Reading side-chain changes in a minibinder for the N4 gp14-like protein

The target was an N4 gp14-like protein from the Schitoviridae, possibly a single domain of it.

Target sequence: MIFVFGSNKAGIHGAGAALYAKKHKGAKQGVGEGIVGNSYALPTKGFKIEEIPLLEIRNSVNRFIEVAEYWALRGAEFQVTRVGCGLGGKLDSDIAPMFRAAPDNCLFDEYWKPWLDTHDVKRRYWGTF

Starting binder, 63 residues: DDDDVDVMIYKFLIEYLKTKKIDEKLMEKILKKLIEEAENDKNLARRLIIFGGIVYELRLEQQ

Structure prediction before any mutation:
């Protein structure tokens, strides 16, 4: 599975899931967005690790979803962390709903069940990070 | 860990966000490490340029 983590635009992978991805999933210093090794960097902070508007994060999520749709046709799966939450300072209630359009090859942190599961749709979950 | 240049840059930027002051000693340590790493990988000049640009912008903000 490709490890999806919240990044800053500068690719400074210095804490949390970003540092884990650099150490264990092939993320590279200087690459703030996209697939690198066994990881996907999803921007949730700016170049100076400053907070950015939820609209910008939603745009980052939409770009990820397009990548995930492309790779769904090719058998790749994504392990999506609680990007932008925790150290990122955003609420799960603000971020998790952005992923409702994600394809079935995306597995989520089980903490996001309240926002992703519906009476008609059950999402896939990998556990928790 | 503490020796990772990204960990150092992250700490530097967090400290700036909290205090609005540039830690000059930590900045110098980061630059030295980026230069050393660039000598081992000639494709790392962009990383040094990006960090240099960030510091330049922070100095402008202090004026």
């Amino acid at each position: 599975m490709i490890f999806v983590f919240g990044s800053n635009k500068a690719g400074i992978h210095g804490a949390g899931a970003a540092l884990y991805a650099k150490k264990h999933k092939g993320a590279k210093q200087g690459v703030g967005e996209g697939i690198v090794g066994n990881s996907y960097a999803l921007p949730t902070k700016g170049f100076k690790i400053e907070e950015i508007p939820l609209l910008e994060i939603r745009n980052s999520v939409n770009r990820f979803i397009e990548v995930a749709e492309y790779w769904a046709l090719r058998g790749a799966e994504f392990q999506v962390t609680r990007v932008g939450c925790g150290l990122g300072g955003k609420l799960d209630s603000d971020i998790a709903p952005m992923f409702r359009a994600a394809p079935d090859n995306c597995l989520f942190d089980e903490y996001w069940k309240p926002w992703l599961d519906t009476h008609d749709v059950k999402r896939r979950y990998w556990g928790t990070f | 860990d503490d020796d990772d240049v990204d960990v150092m840059i992250y700490k530097f930027l967090i400290e700036y966000l909290k205090t609005k002051k540039i830690d000059e000693k930590l900045m110098e340590k980061i630059l030295k490490k980026l230069i050393e790493e660039a000598e081992n990988d000639k494709n790392l000049a962009r990383r040094l340029i990006i960090f240099g640009g960030i510091v330049y912008e922070l100095r402008l903000e202090q004026q």

The site consisted mostly of target loops, including Ala10 to Ala15, Lys28 to Val31 and Phe47 to Ile49, bordered by helical residues such as Leu19 and Lys22. All structures here were computed models, so every binding outcome is a prediction, with no measurement behind it.

The starting binder used its first and third helices. Its Asp4 and Asp6 formed salt bridges with target Lys22, and Asp6 also hydrogen bonded to the target's Gln29 and His13 backbone. Binder Val7, Ile9, Tyr10, Leu13 and Ile14 supplied packing, while Glu57 and Glu61 paired with target Lys48. Each candidate was built on, and compared with, the best design so far, called the incumbent.

The first candidate, L13Q/L34A, ranked worse. Binder Leu13 had packed against target Lys48 and Ile49, whereas Leu34 only grazed target Gln29. A polar glutamine may have suited that greasy contact poorly, but the model gave no reliable pose to check.

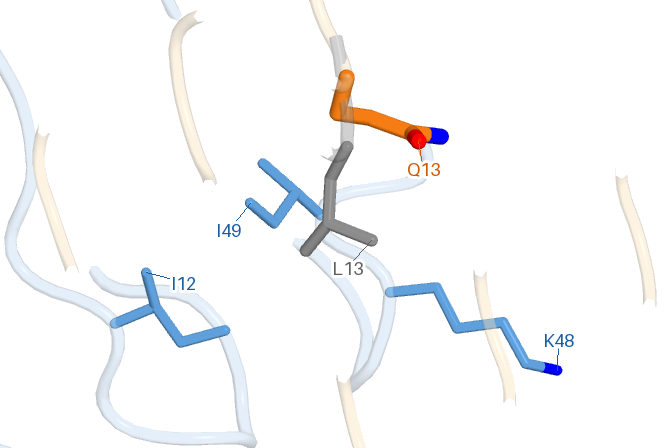
L13Q beside target Ile12, Lys48 and Ile49, with the old side chain gray, the new one orange and target residues blue. The close-ups each come from a single predicted structure, whose polar contacts are dashed; a bond that most other predictions lack is treated as absent in the text.

K42P/R46K/R47M was predicted to bind worse. It removed binder Arg47, which had packed on and hydrogen bonded to target Gln29. The complex could not be placed with confidence, leaving the cause open.

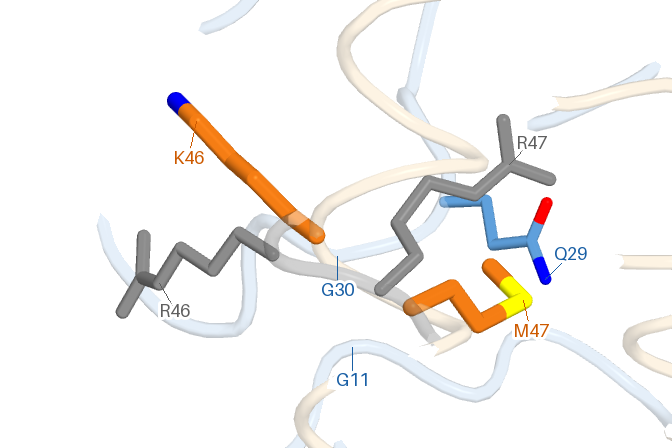
R47M and R46K near target Gln29 and Gly30, overlaid on the earlier design's pose.

L44D/R47M ranked far better and became the incumbent. Binder Met47 gave up the arginine's hydrogen bond but packed on target Ile12 as well as Gln29, a plausible fit for a flexible, nonpolar side chain. Asp44 brushed target Gln29, which Leu44 had not steadily reached, and binder Arg46 settled against target Gly30. Since R47M had also appeared in the previous candidate, methionine alone could not be credited.

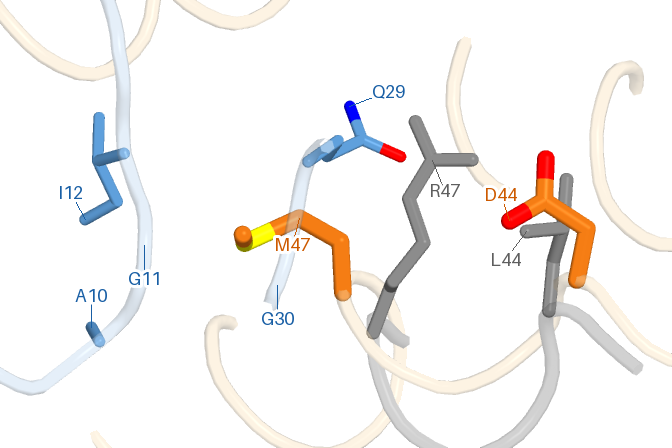
R47M and L44D with target Ile12, Gln29 and Gly30.

With K42P/N43E/R46K, predicted binding was essentially unchanged, and the incumbent stayed. Binder Lys46 kept the arginine's packing on target Gly30 and added a hydrogen bond to its backbone, while positions 42 and 43 made no steady contact. An extra hydrogen bond did not guarantee a gain.

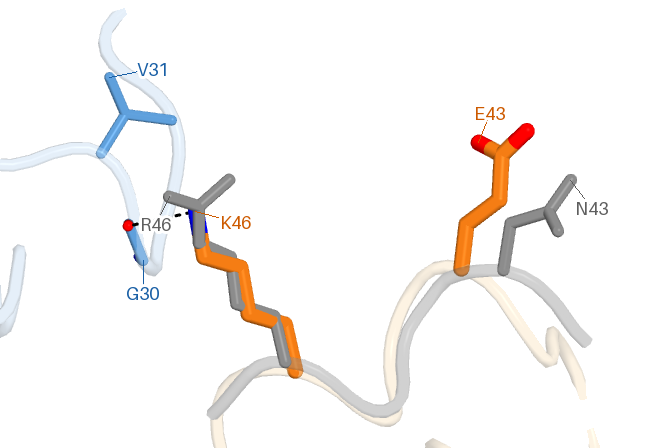
R46K and N43E near target Gly30 and Val31.

I9L/I14L/E37R was expected to hurt. Binder Leu9 packed on target Ile12 as isoleucine had, Leu14 made fuller contact with target Ile49, and position 37 remained marginal. However, binder Asp6 lost its bond to the target's His13 backbone, suggesting that even conservative changes could unsettle a nearby anchor.

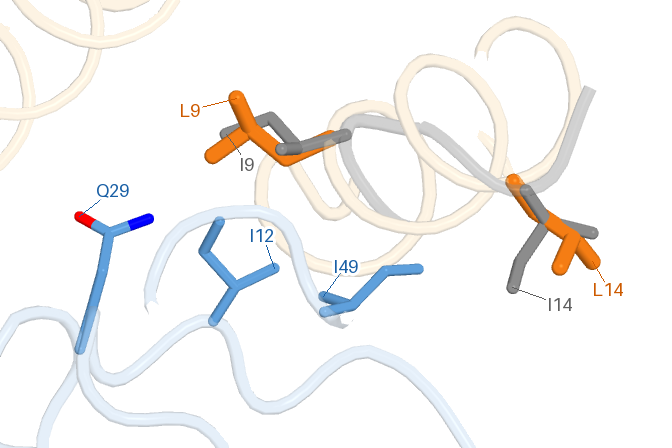
I9L and I14L with target Ile12, Gln29 and Ile49.

D1E/Y10L/L13I ranked far worse and produced no trustworthy pose. Binder Tyr10 had lain against target Gly14, Ala15 and Ile49. Glycine and alanine leave room for a broad ring, which leucine might not have replaced, although the simultaneous change at binder Leu13 could also have mattered.

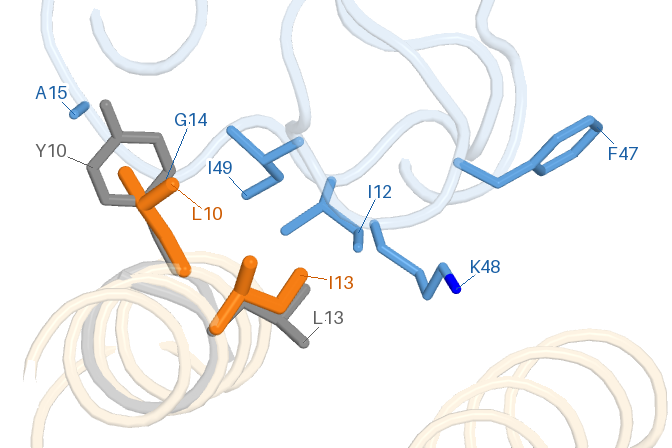
Y10L and L13I near target Gly14, Ala15, Lys48 and Ile49, overlaid on the earlier design's pose.

D6M/E37Q/D44V was expected to be a much weaker binder. Methionine could not reproduce the bonds from binder Asp6 to target His13, Lys22 and Gln29. That was the likeliest explanation, but Asp44 was replaced too, and the pose was unresolved.

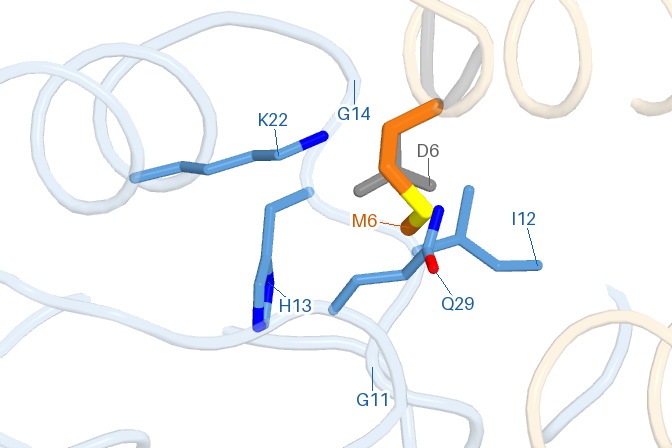
D6M among target Ile12, His13, Lys22 and Gln29, overlaid on the earlier design's pose.

Predicted binding was greatly reduced by V5I/I54E, again without a dependable pose. Binder Val5 had scarcely met the target, while Ile54 packed on target Lys48. Glutamate might seem a natural partner for lysine, but lysine also has a long hydrocarbon stem, and this position may have needed to cover it.

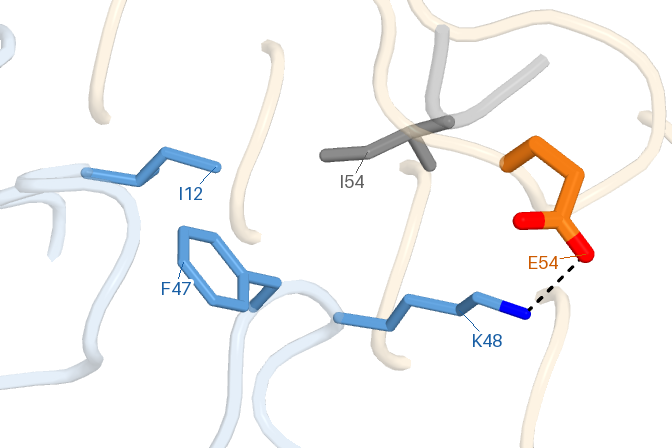
I54E beside target Ile12, Phe47 and Lys48.

L13F/L17R/M47L was predicted to bind far worse. Binder Phe13 extended its packing to target Ile12, Arg17 reached the target's Lys48 backbone and Glu50, and Leu47 kept methionine's partners. Further contacts appeared elsewhere, yet binder Glu57 and Glu61 lost their salt bridges to target Lys48. Those pairings may have been worth more than the additions.

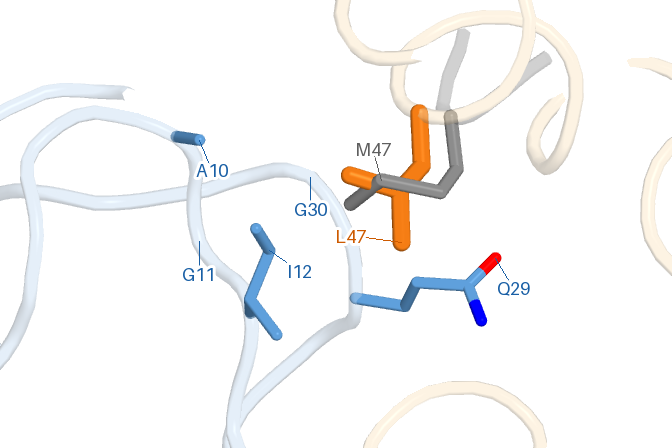
M47L with target Ile12, Gln29 and Gly30.

L17G/R46K ranked about level and was not carried forward. Glycine removed the faint contact of binder Leu17 with target Lys48 and Ile49, and Lys46 again bonded to the target's Gly30 backbone.

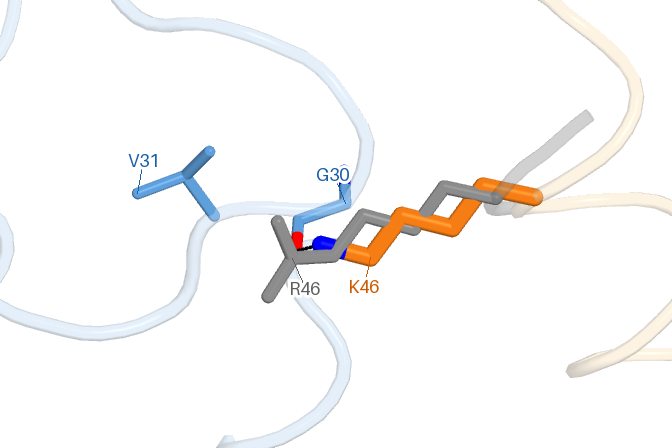
R46K beside target Gly30 and Val31.

E37H/R46H/I54Q was expected to hurt considerably. Binder His37 made no steady contact, and His46 still packed on target Gly30. Gln54 left target Lys48 to pack on Phe47 and bond to its backbone, while binder Asp6 lost hold of target Gln29. This fitted a preference for a nonpolar residue at 54, without isolating it.

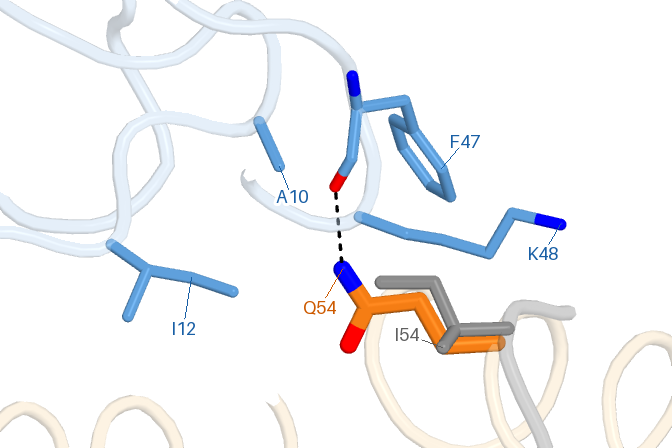
I54Q with target Ile12, Phe47 and Lys48.

Y10F/L58D/E61K ranked far worse, with no convincing pose. Binder position 10 kept its ring but lost its hydroxyl, and Leu58, at the fringe of target Lys48, became charged. Lys61 put a positive charge where glutamate had paired with that same target lysine, so repulsion was a reasonable suspect.

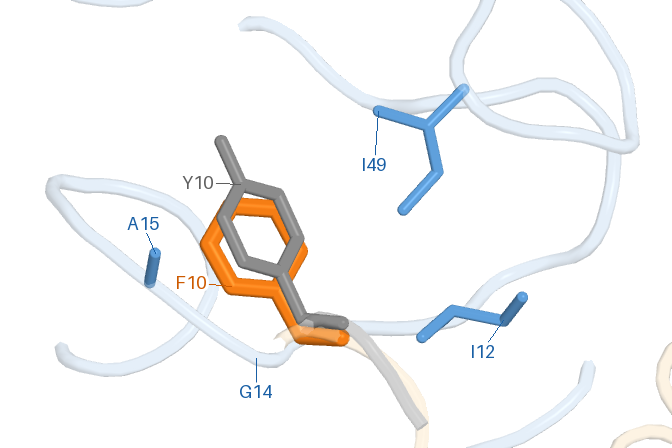
Y10F near target Gly14, Ala15 and Ile49, overlaid on the earlier design's pose.

For D6E/L13Q/D44E, predicted binding was sharply reduced and the pose uncertain. A longer acid may not have fitted the close bonding network of binder Asp6. Still, L13Q again put a polar group where leucine had met target Lys48 and Ile49, so the blame could not be divided.

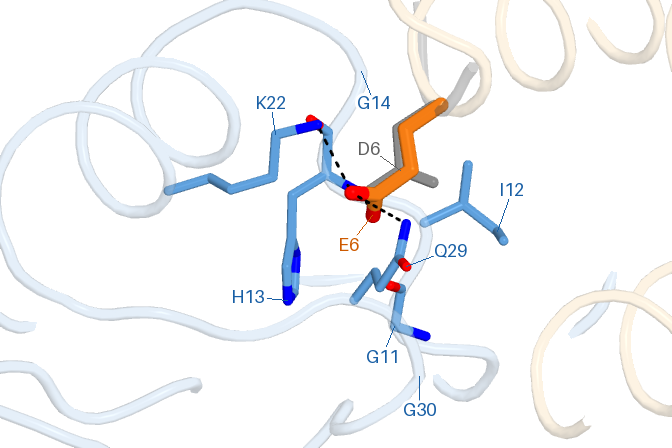
D6E among target Ile12, His13, Lys22 and Gln29.

L17G/R46K/G53K was predicted to bind better and became the incumbent. L17G/R46K had been neutral on the same background, which singled out G53K as the difference. Binder Gly17 and Lys46 behaved as before, and position 53 had no steady target contact as glycine or lysine, so the contacts did not explain the gain. Lysine favors helices more than glycine does and may have steadied the third helix.

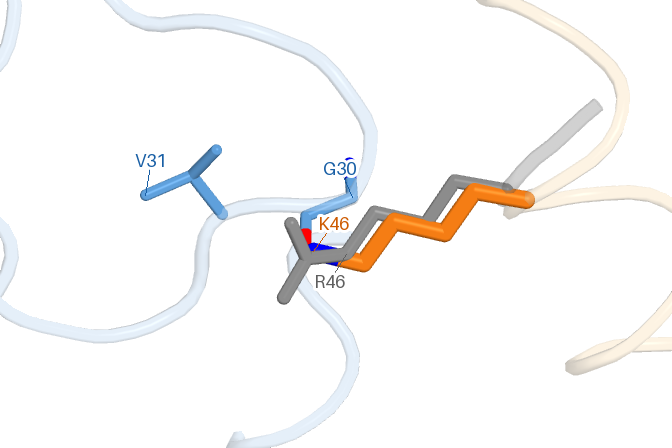
R46K next to target Gly30 and Val31.

E39K/K42P/L60K left predicted binding about the same and was set aside. None of these binder positions touched the target steadily, before or after.

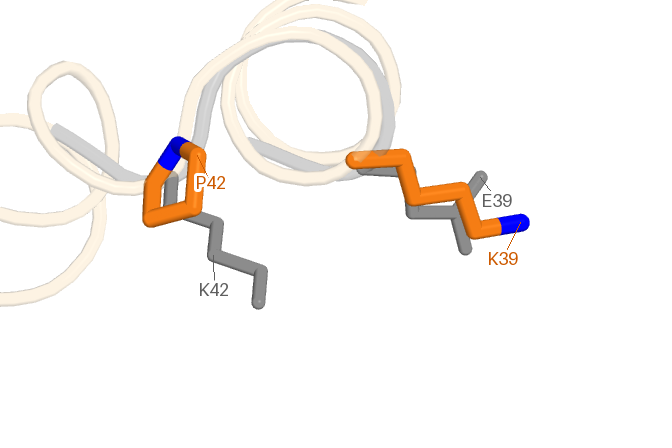
E39K and K42P on the binder, with no target residue near enough to draw.

L13M/L34I/E57R ranked far worse. Binder Met13 retained leucine's partners, and position 34 lost its marginal contact. Arg57 packed on target Phe47 and Lys48 but could not keep glutamate's salt bridge. Binder Lys46 lost its backbone bond, and Met47 and Ile54 lost packing on target Ile12 and Lys48, respectively. The charge reversal may have disturbed the whole third helix.

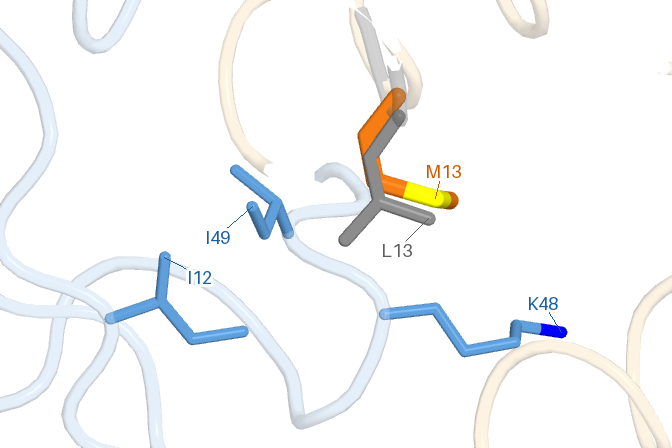
L13M with target Ile12, Lys48 and Ile49.

K42P/N43W/L60K was expected to be a stronger binder and became the incumbent. Binder Asn43 had made no steady contact, but the large tryptophan ring reached target Lys28, Gln29 and Val31. Binder Asp44 gained a hydrogen bond to target Gln29, and Ile50 packed on target Gly30. Pro42 and Lys60 stayed clear of the target and had been part of a neutral candidate, making Trp43 the probable source.

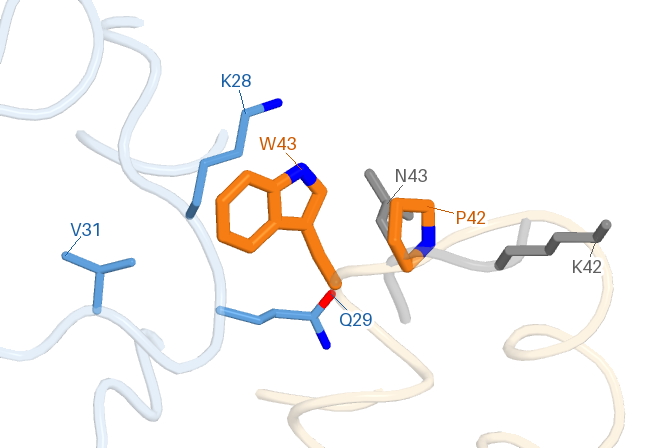
N43W and K42P near target Lys28, Gln29 and Val31, with the old binder overlaid on the new pose.

D4E/L13I was predicted to bind worse. Binder Glu4 failed to keep aspartate's salt bridge with target Lys22, though Ile13 still packed on target Lys48 and Ile49. Binder Asp6 lost its Ile12 packing and His13 backbone bond on the target, and Trp43 slipped off target Gln29. Small differences in length or branching apparently spread through the interface.

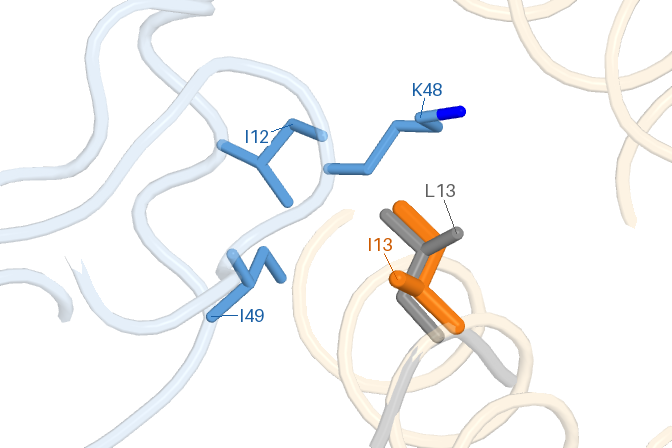
L13I beside target Ile12, Lys48 and Ile49.

E28K/L34A/W43E ranked far worse. Binder Lys28 and Ala34 made no steady contact, and Glu43 kept none of tryptophan's packing. The hydrogen bonds from binder Asp44 and Lys46 disappeared, as did Ile50's contact with target Gly30, supporting the inference that the ring held this region in place.

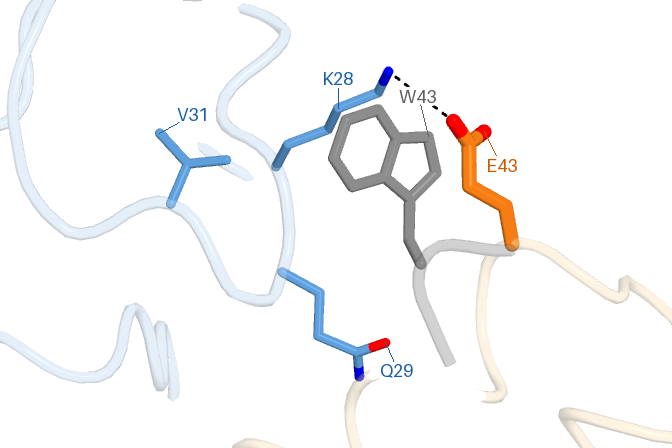
W43E near target Lys28, Gln29 and Val31.

The best design overall therefore carried L17G/K42P/N43W/L44D/R46K/R47M/G53K/L60K. It ranked far better than the start, and its interface was modeled with confidence.

Final binder: DDDDVDVMIYKFLIEYGKTKKIDEKLMEKILKKLIEEAENDPWDAKMLIIFGKIVYELRKEQQ

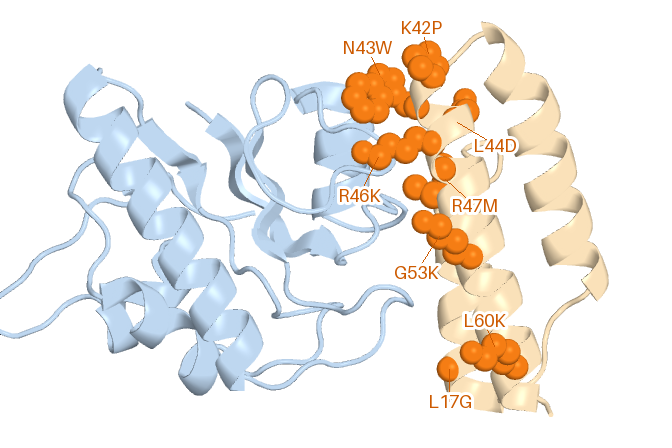
The final complex, with the target pale blue, the binder pale orange and side chains differing from the start as orange spheres.

Taken together, the predictions favored short acids at binder positions 4 and 6, facing target Lys22, with Asp6 also bonding to target His13 and Gln29. They favored keeping binder Val7, Ile9 and Tyr10 against the target's Ile12 to Ala15 loop, and nonpolar Leu13 and Ile54 against target Lys48, with glutamates at 57 and 61 nearby. Around target Lys28 to Val31, the preferred set was a large aromatic at binder 43, aspartate at 44 and methionine at 47, with arginine or lysine at 46. Away from the interface, lysine was preferred to glycine at binder 53.

The patterns to avoid, each seen only alongside other changes, were lengthening or removing the acids at binder 4 and 6, replacing Tyr10 or Leu13, placing polar residues at 54, reversing the charge at 57 or 61, and giving up the ring at 43.